# Mutating a minibinder against DNA-binding protein HU-beta

The target is DNA-binding protein HU-beta.

Target sequence: MNRTEFVAHIASAQNITKGEAEKVVASFIDGVKTAVAAGASVQLVGFGAFEVKAQEAREGRNPLNGQTIQIAAKNVVKFKVGEGLKNAANGK

Starting binder sequence: SALSGLEMMTLQTAANIIRNTIISIAKKAKDPKREASKLIRMLLQEAVDDGYVIEIEFDGEDFQ

The predicted pose of the binder on its target:
Amino acid sequence: MNRTEFVAHIASAQNITKGEAEKVVASFIDGVKTAVAAGASVQLVGFGAFEVKAQEAREGRNPLNGQTIQIAAKNVVKFKVGEGLKNAANGK
Amino acid sequence: SALSGLEMMTLQTAANIIRNTIISIAKKAKDPKREASKLIRMLLQEAVDDGYVIEIEFDGEDFQ
């Protein structure tokens, strides 16, 4: 399911226009984008929580020749699913 | 406060609507956890660049 199809589901479920449902998705995406850019943690009651963790570059070793190698930095968005979605997944 | 008019939209308000829609879709799926995780990943992927690693923890279970 893509963004456009998901928007259609919102519109149907909420009995609103696709234009208004698009605003819902856009507001969510903008809010997440802003928080991620700031490196912020966000708690969304009943939905879940996410945080941004930077994993710094570090050194490792080449086991064949013992040379030091660089392991690249990466950014991780960790999302923990909240109670409302857990309940749905468990058939509740 | 209310969805009517949509004059003010917070991240929390948008999340509430999206959560309810995900629940509705996932309850009909053969594997509700997998379906919900796919929908969450799709939304998060829209918000972040390809350089981000997204980790989803669902009920103690990790999705990549």

All structures and outcomes here are computed predictions, and none has been confirmed by experiment.

## Mutant 1: Ser37Val

With Ser37Val, predicted binding holds about steady versus the running best, which is the starting design. Position 37 lies in the binder's second helix, where neither serine nor valine makes a consistent contact with the target. The added hydrophobic surface apparently has nothing on the target to cover, and the mutation is not kept.

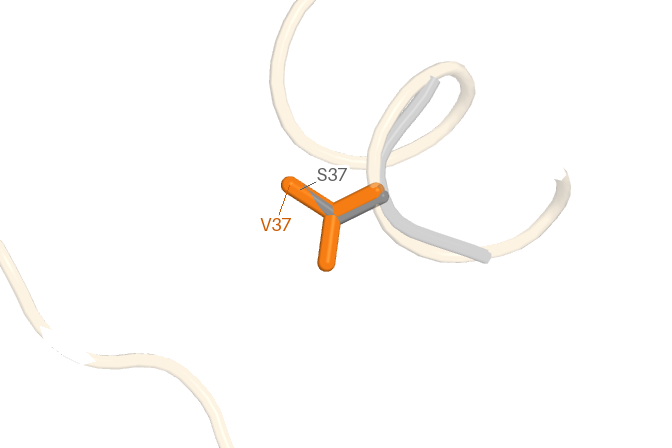
Ser37Val has no target residue near enough to draw; in the close-ups, the old side chain is gray, the new one orange and target residues blue. Only one of the repeated predictions is pictured each time, with dashes for its possible hydrogen bonds; the discussion ignores those that don't recur across predictions.

## Mutant 2: Leu11Ala and Ile40Arg

What Leu11Ala and Ile40Arg do to predicted binding is weaken it greatly. In the running best, Leu11 in the binder's first helix rests against target Phe28, Gly31 and Leu44, while Ile40 in the second helix meets target Phe79. The mutant cannot be placed reliably on the target, so its contacts are unknown. Alanine could leave a cavity, and arginine could force a charge into a nonpolar site. Either might explain the loss, and both are discarded.

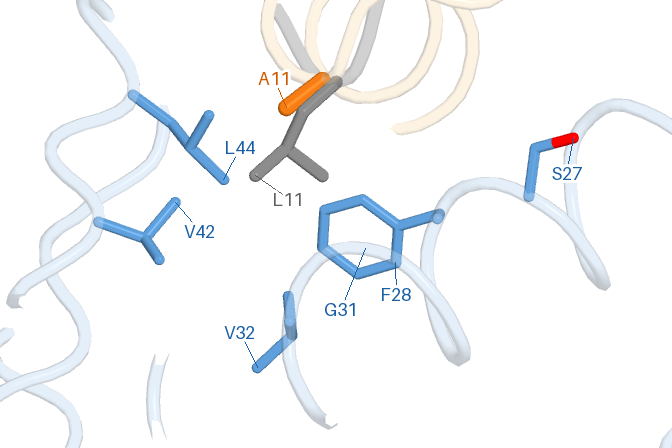
Leu11Ala is shown with target Ser27, Phe28, Gly31, Val32, Val42 and Leu44.

## Mutant 3: Ala15Val and Asp62Ile

For binding to the target, Ala15Val with Asp62Ile is predicted to be beneficial. In the first helix, valine touches the same target residues as alanine: Phe28, Leu44 and Phe47. Position 62, in the binder's second strand, has no lasting target contact in either form. Elsewhere, binder Ile40 gains target Phe47 as binder Ile18 loses it, and binder Leu44 reaches target Val32. The hydrophobic packing seems to readjust, but neither mutation can be credited alone. This mutant becomes the running best.

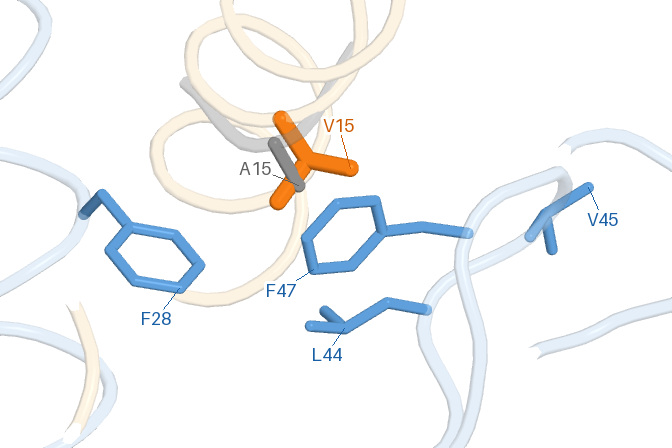
Ala15Val is shown with target Phe28, Leu44, Val45 and Phe47.

## Mutant 4: Leu39Met and Leu44Gly

In terms of predicted binding, Leu39Met with Leu44Gly is a step backward from the running best. Both lie in the second helix. Methionine retains leucine's contact with target Met1 and adds Phe6. Binder Leu44, however, lies against target Phe28, Val32 and Phe79, whereas glycine only grazes target Phe50. Glycine removes a nonpolar side chain and tends to destabilize helices, making it the likelier cause. Neither mutation is kept.

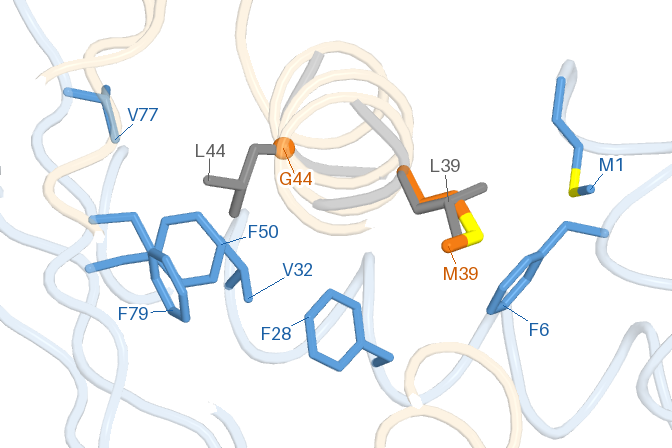
Leu39Met and Leu44Gly are shown with target residues including Met1, Phe6, Phe28, Val32, Phe50 and Phe79.

## Mutant 5: Leu39Phe and Gly51Gln

The prediction for Leu39Phe with Gly51Gln is roughly affinity-neutral. Phenylalanine, like methionine, reaches target Phe6 as well as Met1, but binder Ile25 loses both, so one side chain may simply take over from another. In a binder loop, Gly51 brushes target Lys74 and Asn75, and glutamine brushes only Asn75. The running best is unchanged.

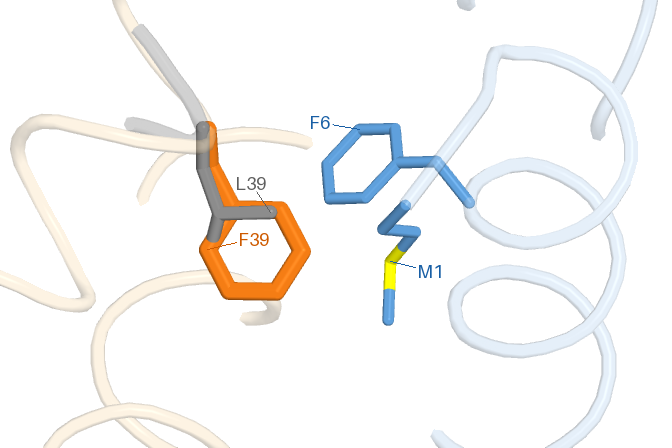
Leu39Phe is shown beside target Met1 and Phe6.

## Mutant 6: Ala2Arg and Arg19Pro

With Ala2Arg and Arg19Pro, predicted binding deteriorates versus the running best. Near the binder's amino terminus, Ala2 lightly touches target Thr34, Ala35, Ala38 and Ala40, while arginine finds no stable partner. In the first helix, Arg19 lies along target Gly46 and Phe47; proline keeps Phe47 and trades Gly46 for Phe28. Binder Leu11 also loses target Phe28 and Leu44. Proline cannot donate a backbone hydrogen bond, so a distorted helix is a plausible explanation. The pair is dropped.

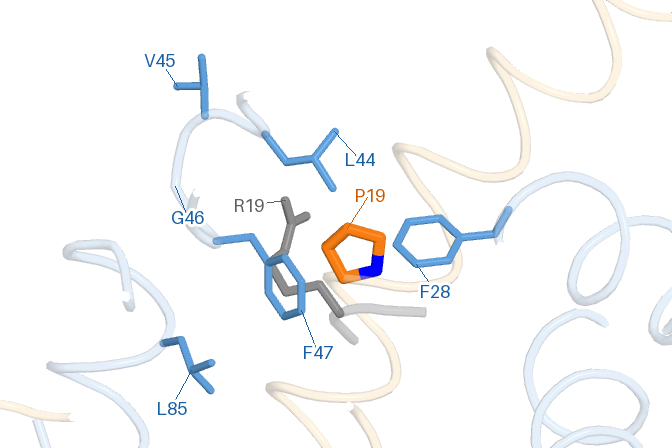
Arg19Pro is shown with target Phe28, Leu44, Val45, Gly46, Phe47 and Leu85.

## Mutant 7: Leu6Ser

What Leu6Ser does to predicted binding is leave it much as it is. Position 6, early in the first helix, makes no persistent target contact as leucine or serine. Removing a hydrophobic side chain seems to cost little when it is not part of the interface. The running best retains leucine.

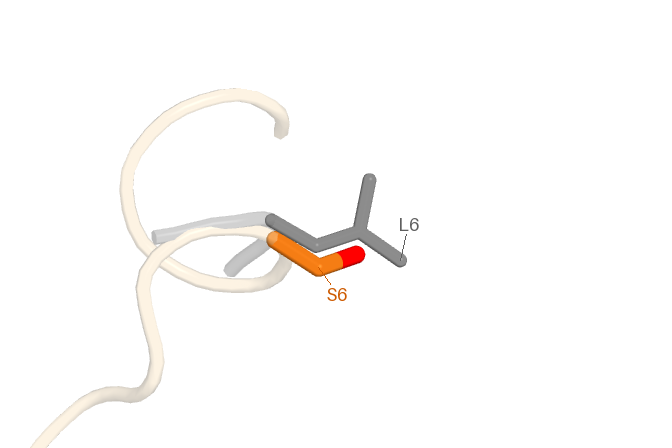
Leu6Ser is shown with no target residue close enough to draw.

## Mutant 8: Glu46Met and Ala47Leu

For binding to the target, Glu46Met with Ala47Leu is predicted to be detrimental. At the end of the second helix, binder Glu46 touches target Ile29 and forms a salt bridge with target Arg3. Methionine touches both but cannot pair with the charge. Leucine at position 47 meets target Ile29 and Val32, just as alanine does. The lost salt bridge, crowding by leucine, or both may be responsible. Neither mutation is carried forward.

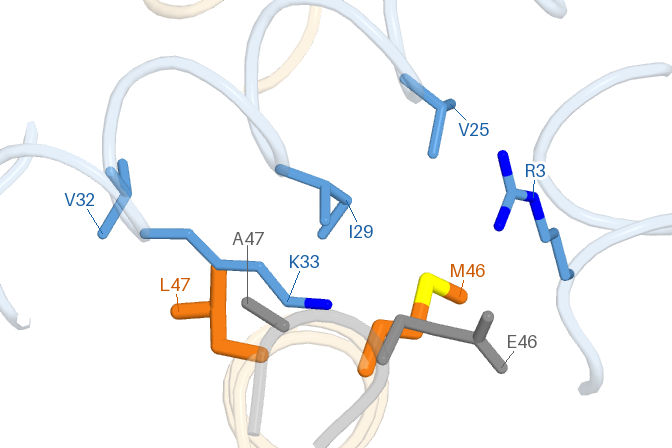
Glu46Met and Ala47Leu are shown with target Arg3, Val25, Ile29, Val32 and Lys33.

## Mutant 9: Thr10Arg

In terms of predicted binding, Thr10Arg is an improvement over the running best. Thr10, in the first helix, only skims target Ser27, and arginine has no consistent target contact at all. Binder Ala14, one turn along, gains a contact with target Ser27. The benefit belongs to this single mutation, but the contacts do not explain it well. Arg10 joins Val15 and Ile62 in the running best.

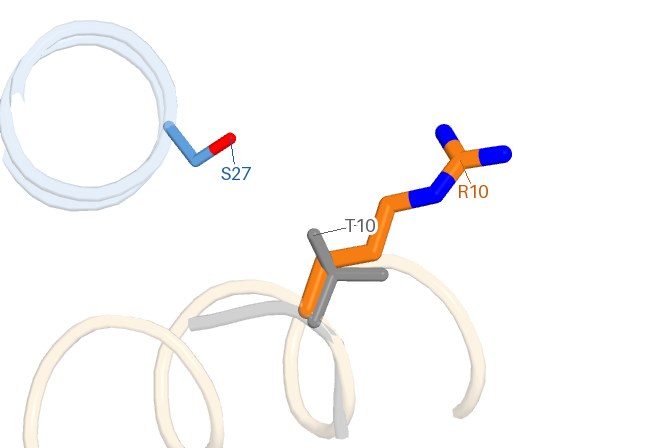
Thr10Arg is shown near target Ser27.

## Mutant 10: Leu11Thr and Lys27Tyr

The prediction for Leu11Thr with Lys27Tyr is strongly affinity-reducing. The shorter, more polar threonine gives up leucine's contacts with target Phe28, Gly31 and Leu44, and nearby binder Ala14 loses target Ser27 and Phe28. At the far end of the first helix, Lys27 grazes target Ala88, whereas tyrosine rests on target Gly91. Both mutants that replace binder Leu11 suffer large losses, suggesting that it is an anchor, although neither changes it alone. The running best stands.

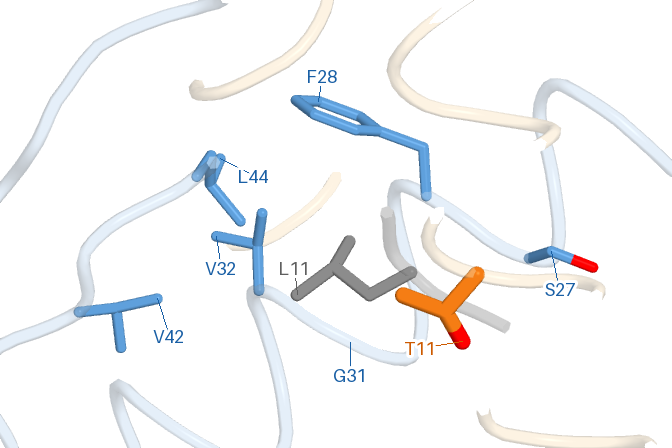
Leu11Thr is shown with target Ser27, Phe28, Gly31, Val32, Val42 and Leu44.

## Mutant 11: Arg19Lys and Tyr52Glu

With Arg19Lys and Tyr52Glu, predicted binding deteriorates versus the running best. Lysine preserves arginine's charge and its contacts with target Gly46 and Phe47. Tyr52, in the loop before the binder's first strand, covers target Val36, Asn75 and Val77. Glutamate makes a hydrogen bond to that asparagine but abandons both valines. A polar bond is probably poor compensation for the ring's nonpolar packing, though lysine may share in the cost. Both mutations are set aside.

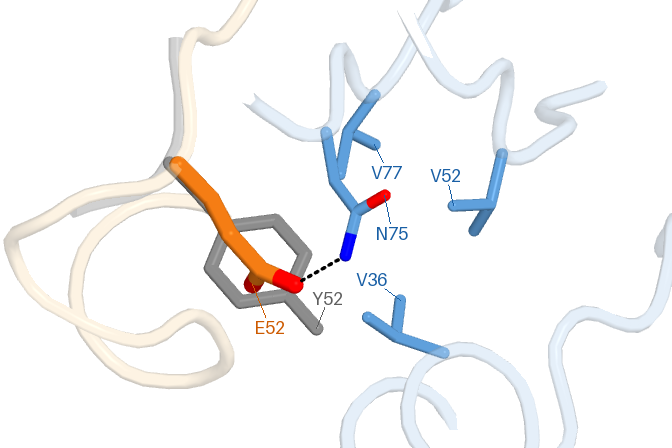
Tyr52Glu is shown with target Val36, Val52, Asn75 and Val77.

## Mutant 12: Met42Leu

What Met42Leu does to predicted binding is leave it about the same. In the second helix, methionine spans target Asn2, Arg3 and Phe6, while leucine reaches only Asn2. The missing contacts apparently contribute little, so touching the target does not by itself make a side chain essential. The running best keeps methionine.

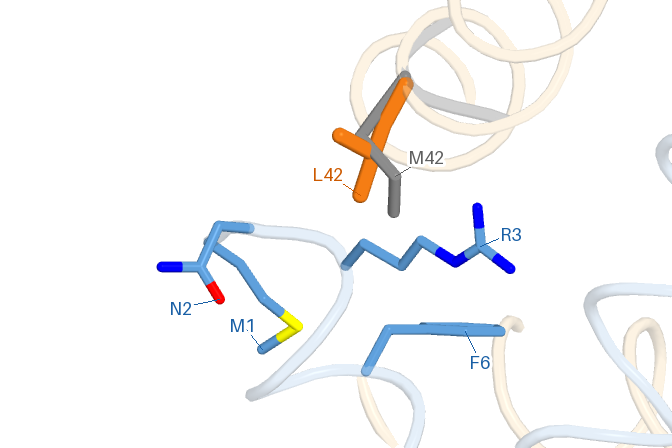
Met42Leu is shown with target Met1, Asn2, Arg3 and Phe6.

## Mutant 13: Leu6Ser

For binding to the target, Leu6Ser, now made in the binder carrying Arg10, is predicted to be essentially neutral. Again, neither side chain settles against the target. Binder Glu55 picks up a contact with target Val76, without evident benefit, and the mutation is not adopted.

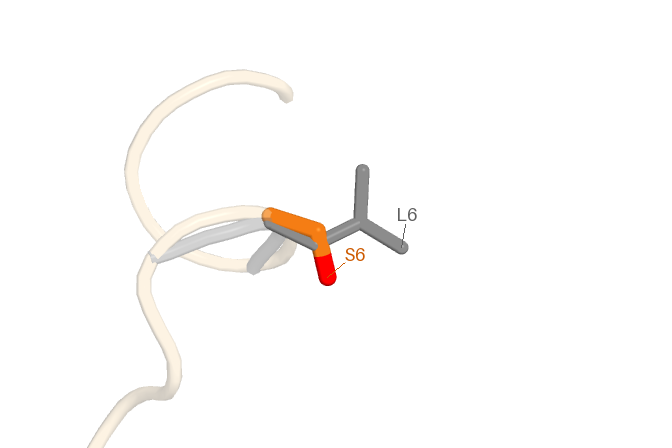
Leu6Ser is shown without target residues, since none lies near enough.

## Mutant 14: Val15Ala and Ile22Ala

In terms of predicted binding, Val15Ala with Ile22Ala is an improvement over the running best. Both shorten side chains in the first helix. The restored Ala15 still meets target Phe28, Leu44 and Phe47, while position 22 exchanges target Phe6 and Phe47 for Leu85. Binder Arg19 gains a hydrogen bond to the backbone of target Val45, and binder Ile23 and Lys27 settle against target Gly84 and Ala88, respectively. Some contacts lapse, including that of binder Ile18 with target Val24.

The helix may seat differently, but the effects of the two mutations cannot be separated. Both enter the running best, so valine at position 15 is evidently dispensable in this setting.

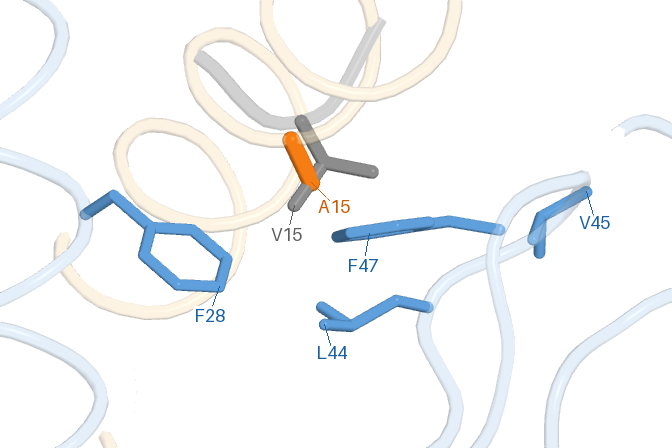
Val15Ala is shown with target Phe28, Leu44, Val45 and Phe47.

## Mutant 15: Arg19Ala and Pro32Lys

The prediction for Arg19Ala with Pro32Lys is affinity-reducing. Alanine still touches target Phe47 but loses target Gly46 and the hydrogen bond to target Val45. Binder Ala22 also parts from target Leu85. At the start of the second helix, lysine meets target Ala89 as proline does. The contacts point toward the loss of arginine, although replacing proline could also alter the backbone. Neither mutation is kept.

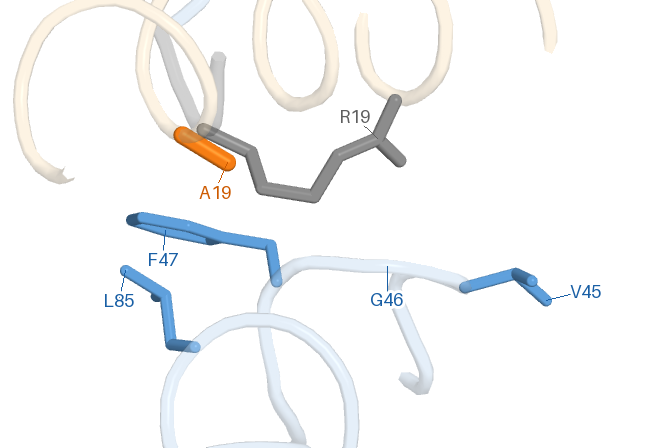
Arg19Ala is shown with target Val45, Gly46, Phe47 and Leu85.

## Mutant 16: Ala22Met

With Ala22Met, predicted binding holds about steady versus the running best. Methionine keeps target Leu85 and adds target Phe6 and Phe47. Meanwhile, binder Arg19 loses its hydrogen bond to target Val45, and binder Ile40 loses target Phe47. These gains and losses may cancel, and position 22 evidently need not be small. Alanine stays.

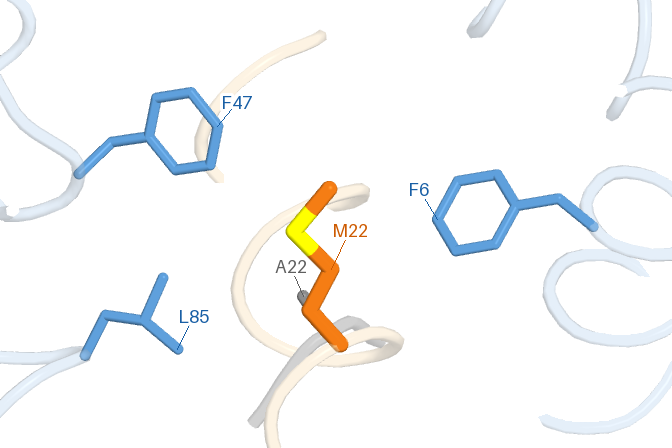
Ala22Met is shown with target Phe6, Phe47 and Leu85.

## The final design and what the target wants

The best design overall is mutant 14, predicted to bind far better than the start, with a confidently modelled interface. Its net mutations are Thr10Arg, Ile22Ala and Asp62Ile.

Final binder sequence: SALSGLEMMRLQTAANIIRNTAISIAKKAKDPKREASKLIRMLLQEAVDDGYVIEIEFDGEIFQ

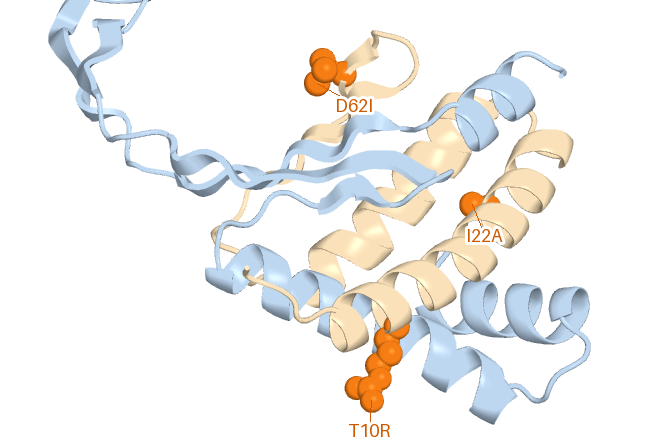
The final complex shows the target in pale blue and the binder in pale orange, with side chains that differ from the start as orange spheres.

The predictions favor a binder that covers the nonpolar surface around target Phe28, Phe47 and Phe79 with hydrophobic side chains from both helices. The evidence is strongest for binder Leu11, with support for binder Ile40 and Leu44, and for the ring of Tyr52 over target Val36 and Val77. All of it comes from paired mutations. In the model, binder Val53, Glu55 and Glu57 also form backbone hydrogen bonds with the target strand from Asn75 to Val81, and binder Phe58 lies against target Val81 and Leu85, although no mutant tests these positions.

Among polar residues, the predictions favor keeping binder Arg19 near the backbone of target Val45 and binder Glu46 opposite target Arg3. They also favor arginine at binder position 10, for unclear reasons. Alanine or valine fits at binder position 15, and alanine or methionine at 22, while positions 6, 37 and 42 tolerate the substitutions tried.

The changes to avoid, on these predictions, are shrinking the hydrophobic anchors or making them polar, placing proline or glycine within the contacting helices, and giving up the salt bridge while adding bulk beside it.